Mutations in a nanobody designed against the UvrC GIY-YIG domain

The target was the GIY-YIG domain of UvrABC system protein C from Methanococcoides burtonii.

Target sequence: ELPGVYLMKDISDNIIYIGKAKSLKKRVSQYFQSSKNHSSKTRAMVRKIADVDYIVTESEVAALILEANLVKKNRPHYNI

Starting nanobody, numbered sequentially rather than by an antibody scheme: EVQLVESGGGLVQAGGSLRLSCVASGIIVRTSRLAWYRQPPGNERDWVATILIRVTFYADSVKGRFTVSRDNAKNTLYLQMNSLEPEDTATYYCWDAKNEIWGQGTLVTVSS

Predicted structure:
Amino acid sequence: ELPGVYLMKDISDNIIYIGKAKSLKKRVSQYFQSSKNHSSKTRAMVRKIADVDYIVTESEVAALILEANLVKKNRPHYNI
Amino acid sequence: EVQLVESGGGLVQAGGSLRLSCVASGIIVRTSRLAWYRQPPGNERDWVATILIRVTFYADSVKGRFTVSRDNAKNTLYLQMNSLEPEDTATYYCWDAKNEIWGQGTLVTVSS
């Protein structure tokens, strides 16, 4: 159960989504489970994911701060 | 046209091993985002594993026992299943994320 930030990347290595979790592996695995629980935007994103990178943090608070900074810097397509 | 054909299922004793194959045509397995699912008798289809370009994810129930790999020369995706349990009994399907195409499945039965 490792907290942190995950970076979803497309086939061209572009960051398309950044998220945070208290358990990185569990959260990312949920995207690949049954699509009936996903919105159409989420399903479109999952179809484009070619790789996932993680940044482990010391706490959930650190993950929140890091995620906010990375979203601001990268402006990924699937982050609002 | 994209096609996925699973094979390698059969009857095996608990504790045993099987390797499933998913032969693909119309896509290149090396660069495809692929998954294994399974449908136990009388139940909904469950996610087993997903292989991306550089990373693979497994359901908690199979982690450490199942391994996904590619054979790029044969354009084939494998699921190596070790330490099989009766709860692993299911029809196993491969799935292509880009085209949302399923194979027809291969039945695995694990007896105690």

All structures and binding effects described here were computed, not measured.

Trial 1 introduced p.Val55His in CDR2 of the starting binder, the initial reference. Val55 had only grazed target Asp51 and Val52. Computationally, the mutant bound more favorably, and it became the reference. His55 hydrogen-bonded to the backbone of target Val52 and packed against Val52 and Tyr54, while binder Arg33 shifted its backbone hydrogen bond from target Arg47 to Val46. The larger, polar ring probably engaged a target strand that valine could scarcely reach.

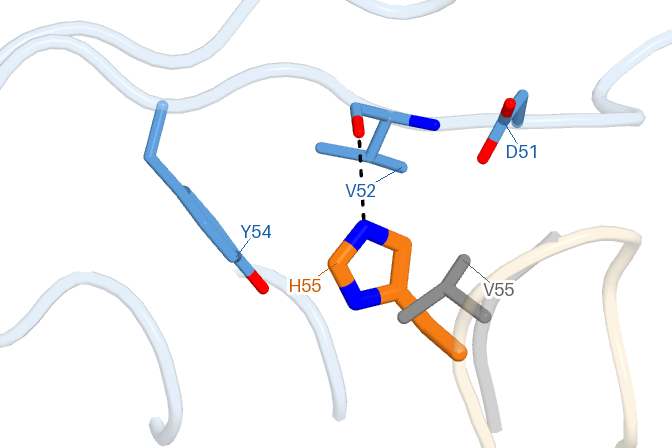
The p.Val55His site with target Asp51, Val52 and Tyr54, showing the old side chain in gray, the new one in orange and target residues in blue. These views use one predicted model apiece and draw its polar contacts as dashes; the text goes by what most predictions agree on, which may be fewer bonds.

Trial 2 tested p.Thr31Ile in CDR1, where the threonine made marginal contact with target Ile11. Incorporating the mutation was not predicted to alter affinity, and the reference was retained. Ile31 was equally peripheral, so its added hydrophobic surface apparently found little to bury against.

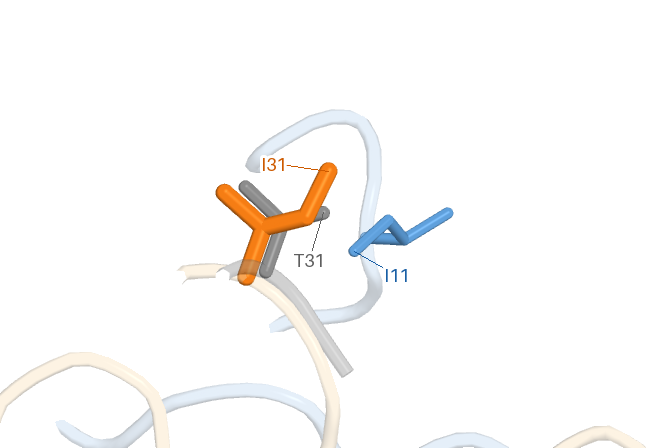
The p.Thr31Ile site with target Ile11.

Trial 3 made the CDR1 mutation p.Arg33Met. The arginine had packed against target Phe32 and Val46 and hydrogen-bonded to the backbones of Val46 and Ile49. In the prediction, the mutant outperformed the reference and replaced it. Met33 gave up those hydrogen bonds and lay against target Phe32 and Ile49. Elsewhere, binder Trp47 gained a hydrogen bond to the target Phe32 backbone, and binder Glu100 packed against target Arg47. A neutral side chain may have suited this partly hydrophobic site better than a positive charge near the target's Arg47 and Lys48.

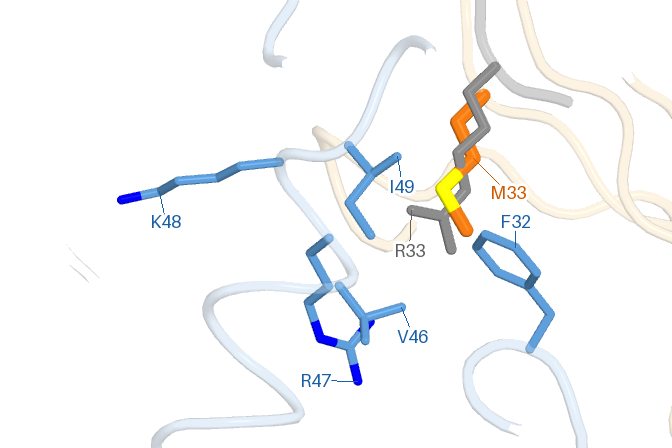
The p.Arg33Met site with target Phe32, Val46, Arg47, Lys48 and Ile49.

Trial 4 examined p.Ile53Arg in CDR2. Ile53 had rested on target Ala50 and Asp51 and formed a backbone-to-backbone hydrogen bond with Ala50. All told, the variant was predicted to bind no differently, and it was not kept. Arg53 preserved the backbone bond and the Asp51 contact, lost the packing on Ala50 and hydrogen-bonded to the backbone of target Ile11. The gain and loss may have offset each other.

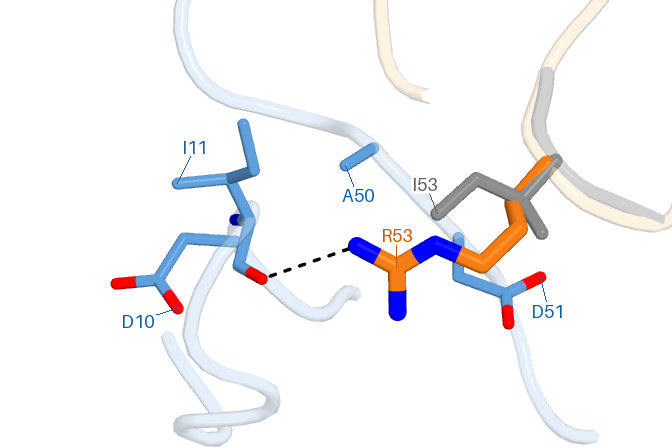
The p.Ile53Arg site with target Asp10, Ile11, Ala50 and Asp51.

Trial 5 introduced p.Arg54Asn in CDR2. Arg54 had packed against target Asp51, formed salt bridges with Asp51 and Asp53, and hydrogen-bonded to the Val52 backbone. The mutation left the modelled hold on the target about as it was, so the reference stood. Asn54 stayed against Asp51 and hydrogen-bonded to it through both backbone and side chain, while binder Trp47 lost its bond to target Phe32. Neutral hydrogen bonds seemed able to stand in for the salt bridges.

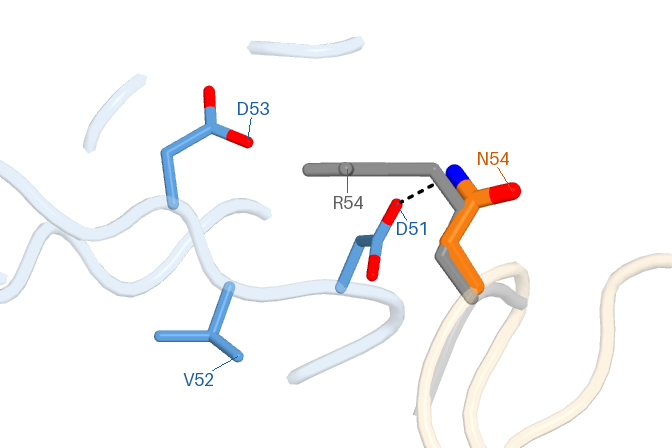
The p.Arg54Asn site with target Asp51, Val52 and Asp53.

Trial 6 tested p.Leu52Glu in CDR2, where the leucine sat among target Phe32, Ile49, Ala50 and Asp51. The variant was expected to show far weaker binding than the reference and was discarded. No reliable bound arrangement emerged, so its contacts could not be assessed. Burying a carboxylate among nonpolar groups, close to the negative Asp51, would plausibly have been costly.

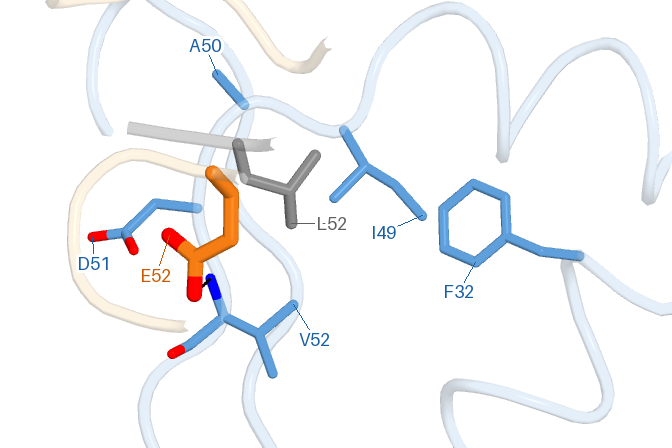
The p.Leu52Glu site with target Phe32, Ile49, Ala50, Asp51 and Val52.

Trial 7 made the CDR3 mutation p.Lys98Leu. The lysine had only brushed target Arg47. Computationally, the binder carrying leucine bound more favorably, and it became the reference. Leu98 formed a hydrogen bond to Arg47 through its own backbone. Since a leucine side chain cannot hydrogen-bond, the benefit may have come from removing a positive charge near target Arg47 and Lys48, letting the loop settle closer.

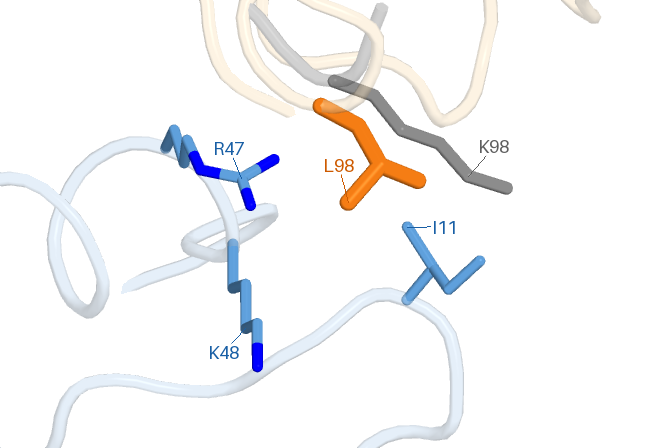
The p.Lys98Leu site with target Ile11, Arg47 and Lys48.

Trial 8 restored the original residue at position 55 with p.His55Val. The histidine had hydrogen-bonded to the target Val52 backbone and packed against Val52 and Tyr54. Incorporating valine was predicted to reduce affinity sharply, and His55 was retained. Val55 again scarcely reached the target, and binder Leu52 and Ile53 lost their packing on target Ile49 and Asp51, respectively. New hydrogen bonds from binder Tyr37 and Thr50 evidently did not compensate. Together with trial 1, this suggested that His55 helped seat the surrounding loop.

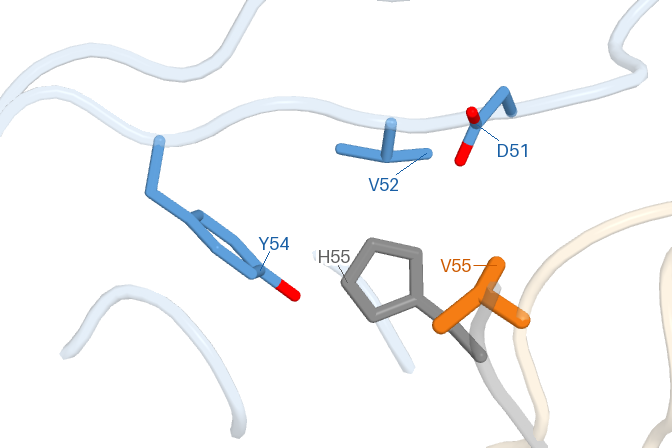
The p.His55Val site with target Asp51, Val52 and Tyr54.

Trial 9 examined p.Phe57Leu in CDR2. The binder's phenylalanine had lain against Val28, Ser29 and Phe32 on a target helix. In the prediction, the mutant fell far short of the reference and was dropped. Leu57 reached only Phe32, and binder Leu52 and Ile53 lost their packing on target Phe32 and Asp51, respectively. The smaller, branched side chain probably covered too little of the helix.

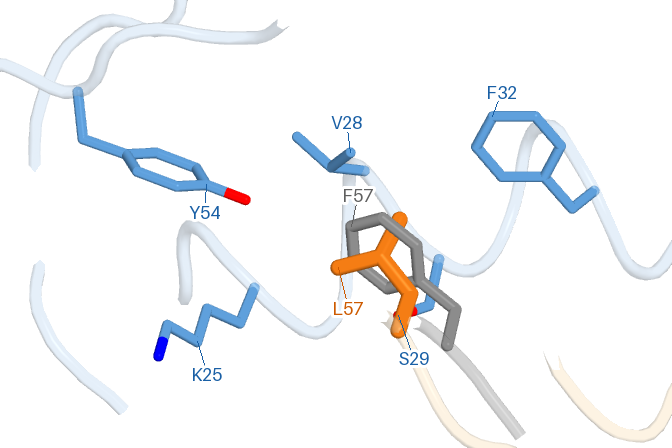
The p.Phe57Leu site with target Lys25, Val28, Ser29, Phe32 and Tyr54.

Trial 10 introduced p.Phe57Met, again replacing the ring that contacted target Val28, Ser29 and Phe32. All told, this variant was predicted to bind much more weakly, and it was not kept. Met57 touched the same residues, so the contacts alone did not explain the loss. A flexible chain may have been a poor substitute for a flat, rigid ring.

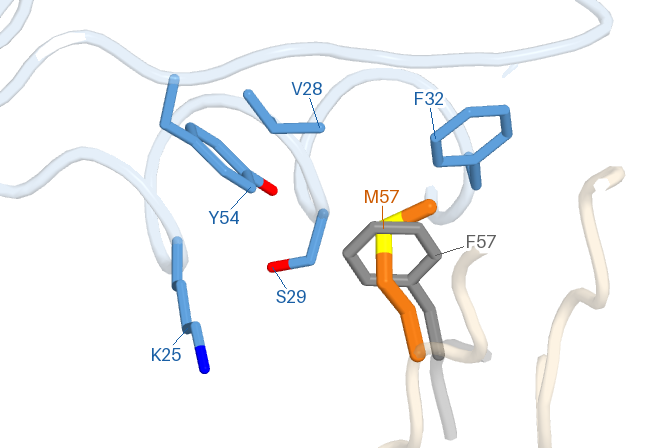
The p.Phe57Met site with target Lys25, Val28, Ser29, Phe32 and Tyr54.

Trial 11 tested p.Phe57His against the same patch of target Val28, Ser29 and Phe32. The mutation left the modelled hold on the target far looser, and the reference was unchanged. His57 packed against Val28 and Phe32 and hydrogen-bonded to Ser29. Aromatic character was apparently not enough, perhaps because the smaller, more polar ring matched the hydrophobic surface poorly.

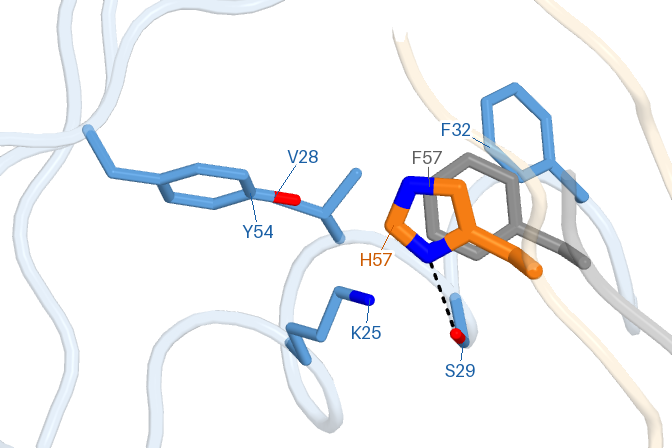
The p.Phe57His site with target Lys25, Val28, Ser29, Phe32 and Tyr54.

Trial 12 combined CDR1 and CDR3 mutations in p.Met33Leu/p.Ala97Glu. Met33 had contacted target Phe32, Val46 and Ile49, and Ala97 had rested against target Arg47. The variant was expected to show much weaker binding than the reference and was discarded. Leu33 touched Ile49 and Ala50 but no longer Phe32 or Val46. Glu97 packed against Arg47 without forming a salt bridge, and binder Ile53 lost its packing on target Asp51. Either a poorly fitting leucine or an unpaired charge could have been responsible, as neither mutation was tested alone.

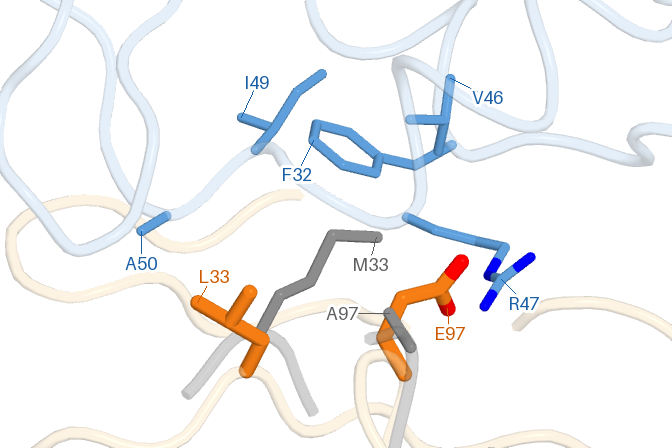
The p.Met33Leu/p.Ala97Glu sites with target Phe32, Val46, Arg47, Ile49 and Ala50.

Trial 13 made p.Phe57Trp, enlarging the binder ring that lay on target Val28, Ser29 and Phe32. Computationally, the mutant bound far less favorably than the reference, which was retained. The complex could not be modelled with confidence. The fused rings may have been too bulky for the space beside the helix, although no dependable structure was available to show this.

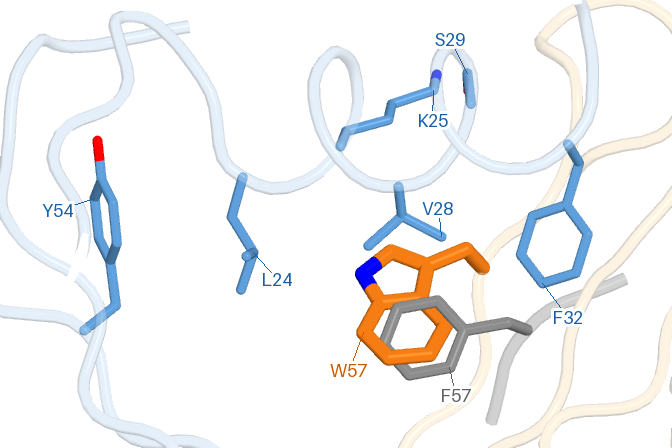
The p.Phe57Trp site with target Leu24, Lys25, Val28, Ser29, Phe32 and Tyr54.

Trial 14 examined p.Phe57Tyr, adding a hydroxyl to the ring that contacted target Val28, Ser29 and Phe32. Incorporating it was predicted to leave affinity essentially unchanged, and Phe57 was kept. Tyr57 preserved those contacts, reached target Lys25 and hydrogen-bonded to target Tyr54. The shared six-membered aromatic ring was probably what the site required, while the new hydrogen bond may only have repaid the cost of removing water from the hydroxyl.

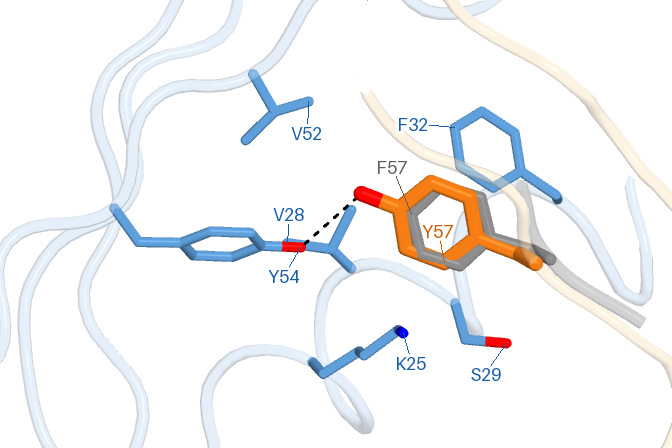
The p.Phe57Tyr site with target Lys25, Val28, Ser29, Phe32, Val52 and Tyr54.

Trial 15 paired CDR2 and CDR3 mutations in p.Arg54Ile/p.Leu98Val. In the current reference, Arg54 packed against target Asp51, and the Leu98 backbone hydrogen-bonded to target Arg47. In the prediction, the double mutant underperformed the reference by a wide margin and was dropped. Ile54 packed against Asp51 and bonded to it through its backbone, whereas Val98 was left barely in contact with Arg47. Binder Met33, Ile53 and His55 also lost some packing. Both new residues branch close to the backbone and might have distorted their loops, but their effects could not be separated.

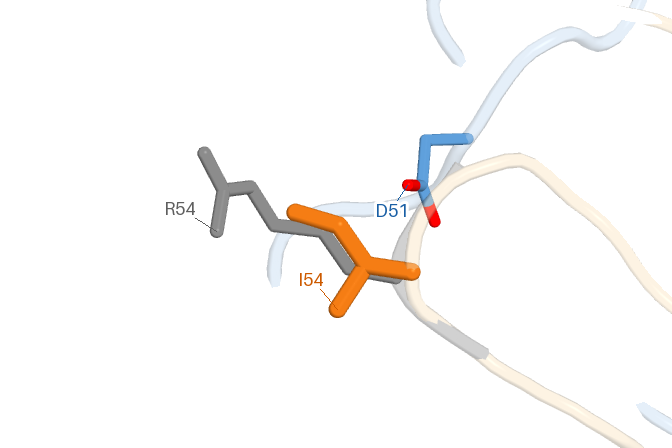
The p.Arg54Ile site with target Asp51.

Trial 16 introduced p.Met33Gln/p.Ile53Arg. Met33 had packed against target Phe32, Val46 and Ile49, while Ile53 had contacted target Ala50 and Asp51 and shared a backbone hydrogen bond with Ala50. All told, the variant was predicted to bind more strongly, and it became the reference. Gln33 kept the Phe32 contact and hydrogen-bonded to the backbones of Val46 and Ile49, as the original arginine had, but without its charge. Arg53 kept the Ala50 bond and Asp51 contact, adding a hydrogen bond to the target Ile11 backbone and a salt bridge with target Asp13. The neutral result for p.Ile53Arg in trial 4 pointed toward Gln33 as the source of the gain. However, that trial used an earlier reference and showed no such salt bridge, so a joint effect remained possible.

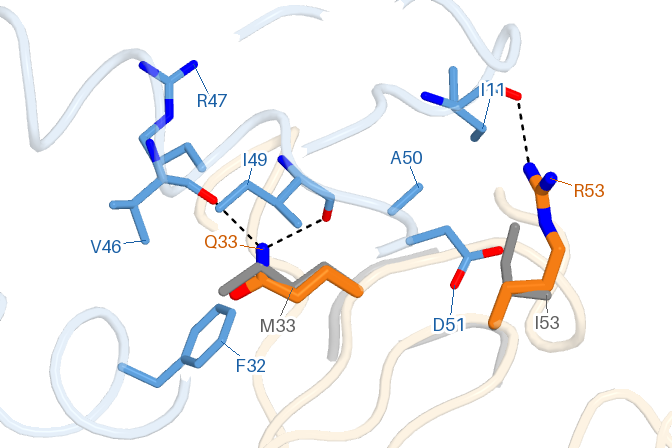
The p.Met33Gln/p.Ile53Arg sites with target Ile11, Phe32, Val46, Arg47, Ile49, Ala50 and Asp51.

Trial 17 tested p.Arg53Phe. The arginine had engaged target Ile11 and Asp13 through its side chain, packed against Asp51 and formed the backbone bond with Ala50. The mutation left the modelled hold on the target much as it was, and Arg53 was retained. Phe53 kept only the Ala50 bond and Asp51 contact. Isoleucine, arginine and phenylalanine all shared these features, which suggested that they mattered more than the salt bridge.

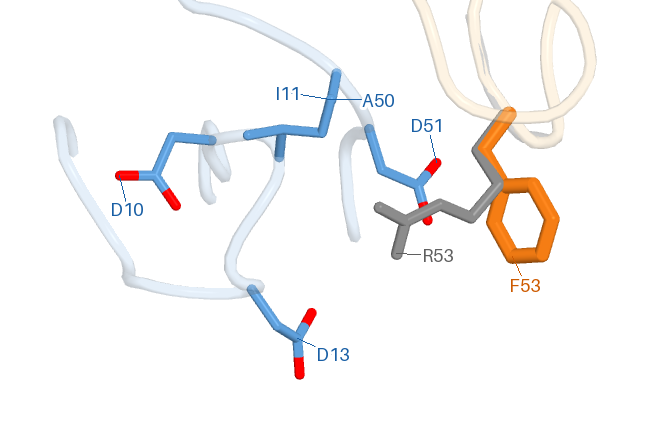
The p.Arg53Phe site with target Asp10, Ile11, Asp13, Ala50 and Asp51.

Trial 18 applied p.Phe57Leu to the updated reference, in which Phe57 still lay against target Val28, Ser29 and Phe32. The variant was expected to show weaker binding and was not kept. As in trial 9, Leu57 reached only Phe32. The predicted penalty was less severe this time, but the mutations at binder positions 33 and 53 apparently could not make up for the missing ring.

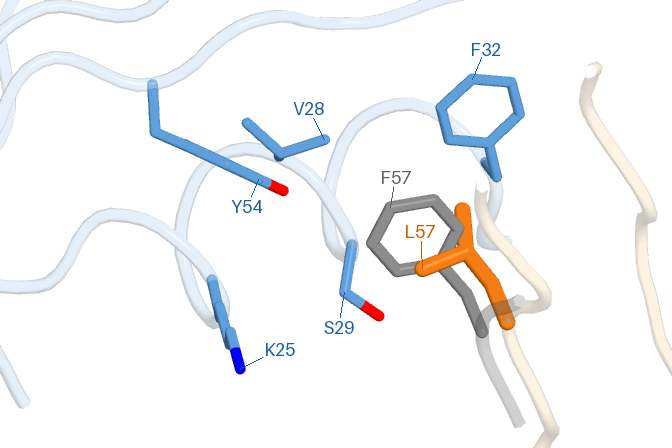
The p.Phe57Leu site with target Lys25, Val28, Ser29, Phe32 and Tyr54.

The best design was the reference from trial 16, which differed from the start by p.Arg33Gln/p.Ile53Arg/p.Val55His/p.Lys98Leu. It was predicted to bind far better than the starting nanobody, and its interface was modelled with confidence.

Final sequence: EVQLVESGGGLVQAGGSLRLSCVASGIIVRTSQLAWYRQPPGNERDWVATILRRHTFYADSVKGRFTVSRDNAKNTLYLQMNSLEPEDTATYYCWDALNEIWGQGTLVTVSS

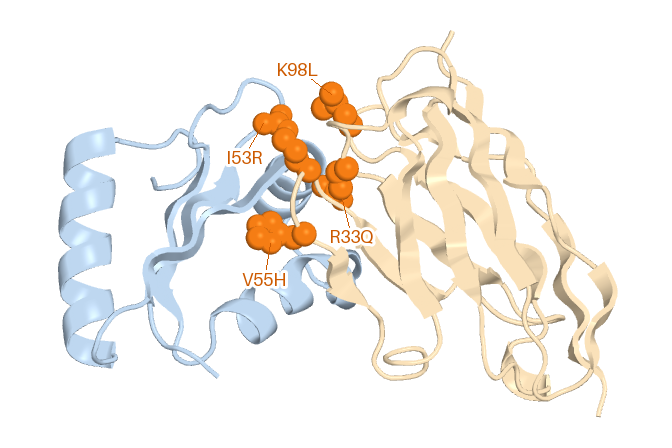
The whole final complex, with the target in pale blue, the binder in pale orange and the side chains that differ from the start as orange spheres.

Overall, the predictions favored a binder that surrounded target Phe32 with close-fitting side chains and hydrogen-bonded to the target backbone between Val46 and Val52. CDR2 carried much of this interface, supported by binder Trp47 and Thr50 against Phe32. The preferred residues were a hydrophobic leucine at binder position 52, histidine at 55 to reach target Val52 and Tyr54, and phenylalanine or tyrosine at 57 to cover the helix. Position 33 favored a long, neutral side chain, with methionine preferred to arginine and glutamine present in the best design. Near target Arg47, leucine was preferred to lysine at position 98, beside a Glu100 salt bridge that was never varied. Positions 31 and 53 tolerated the alternatives tried, and 54 accepted polar asparagine in place of arginine.

The predictions argued against a negative charge at binder position 52, valine at 55, positive charges at 33 and 98, and leucine, methionine, histidine or tryptophan at 57. They also disfavored p.Met33Leu/p.Ala97Glu and p.Arg54Ile/p.Leu98Val, though only as pairs.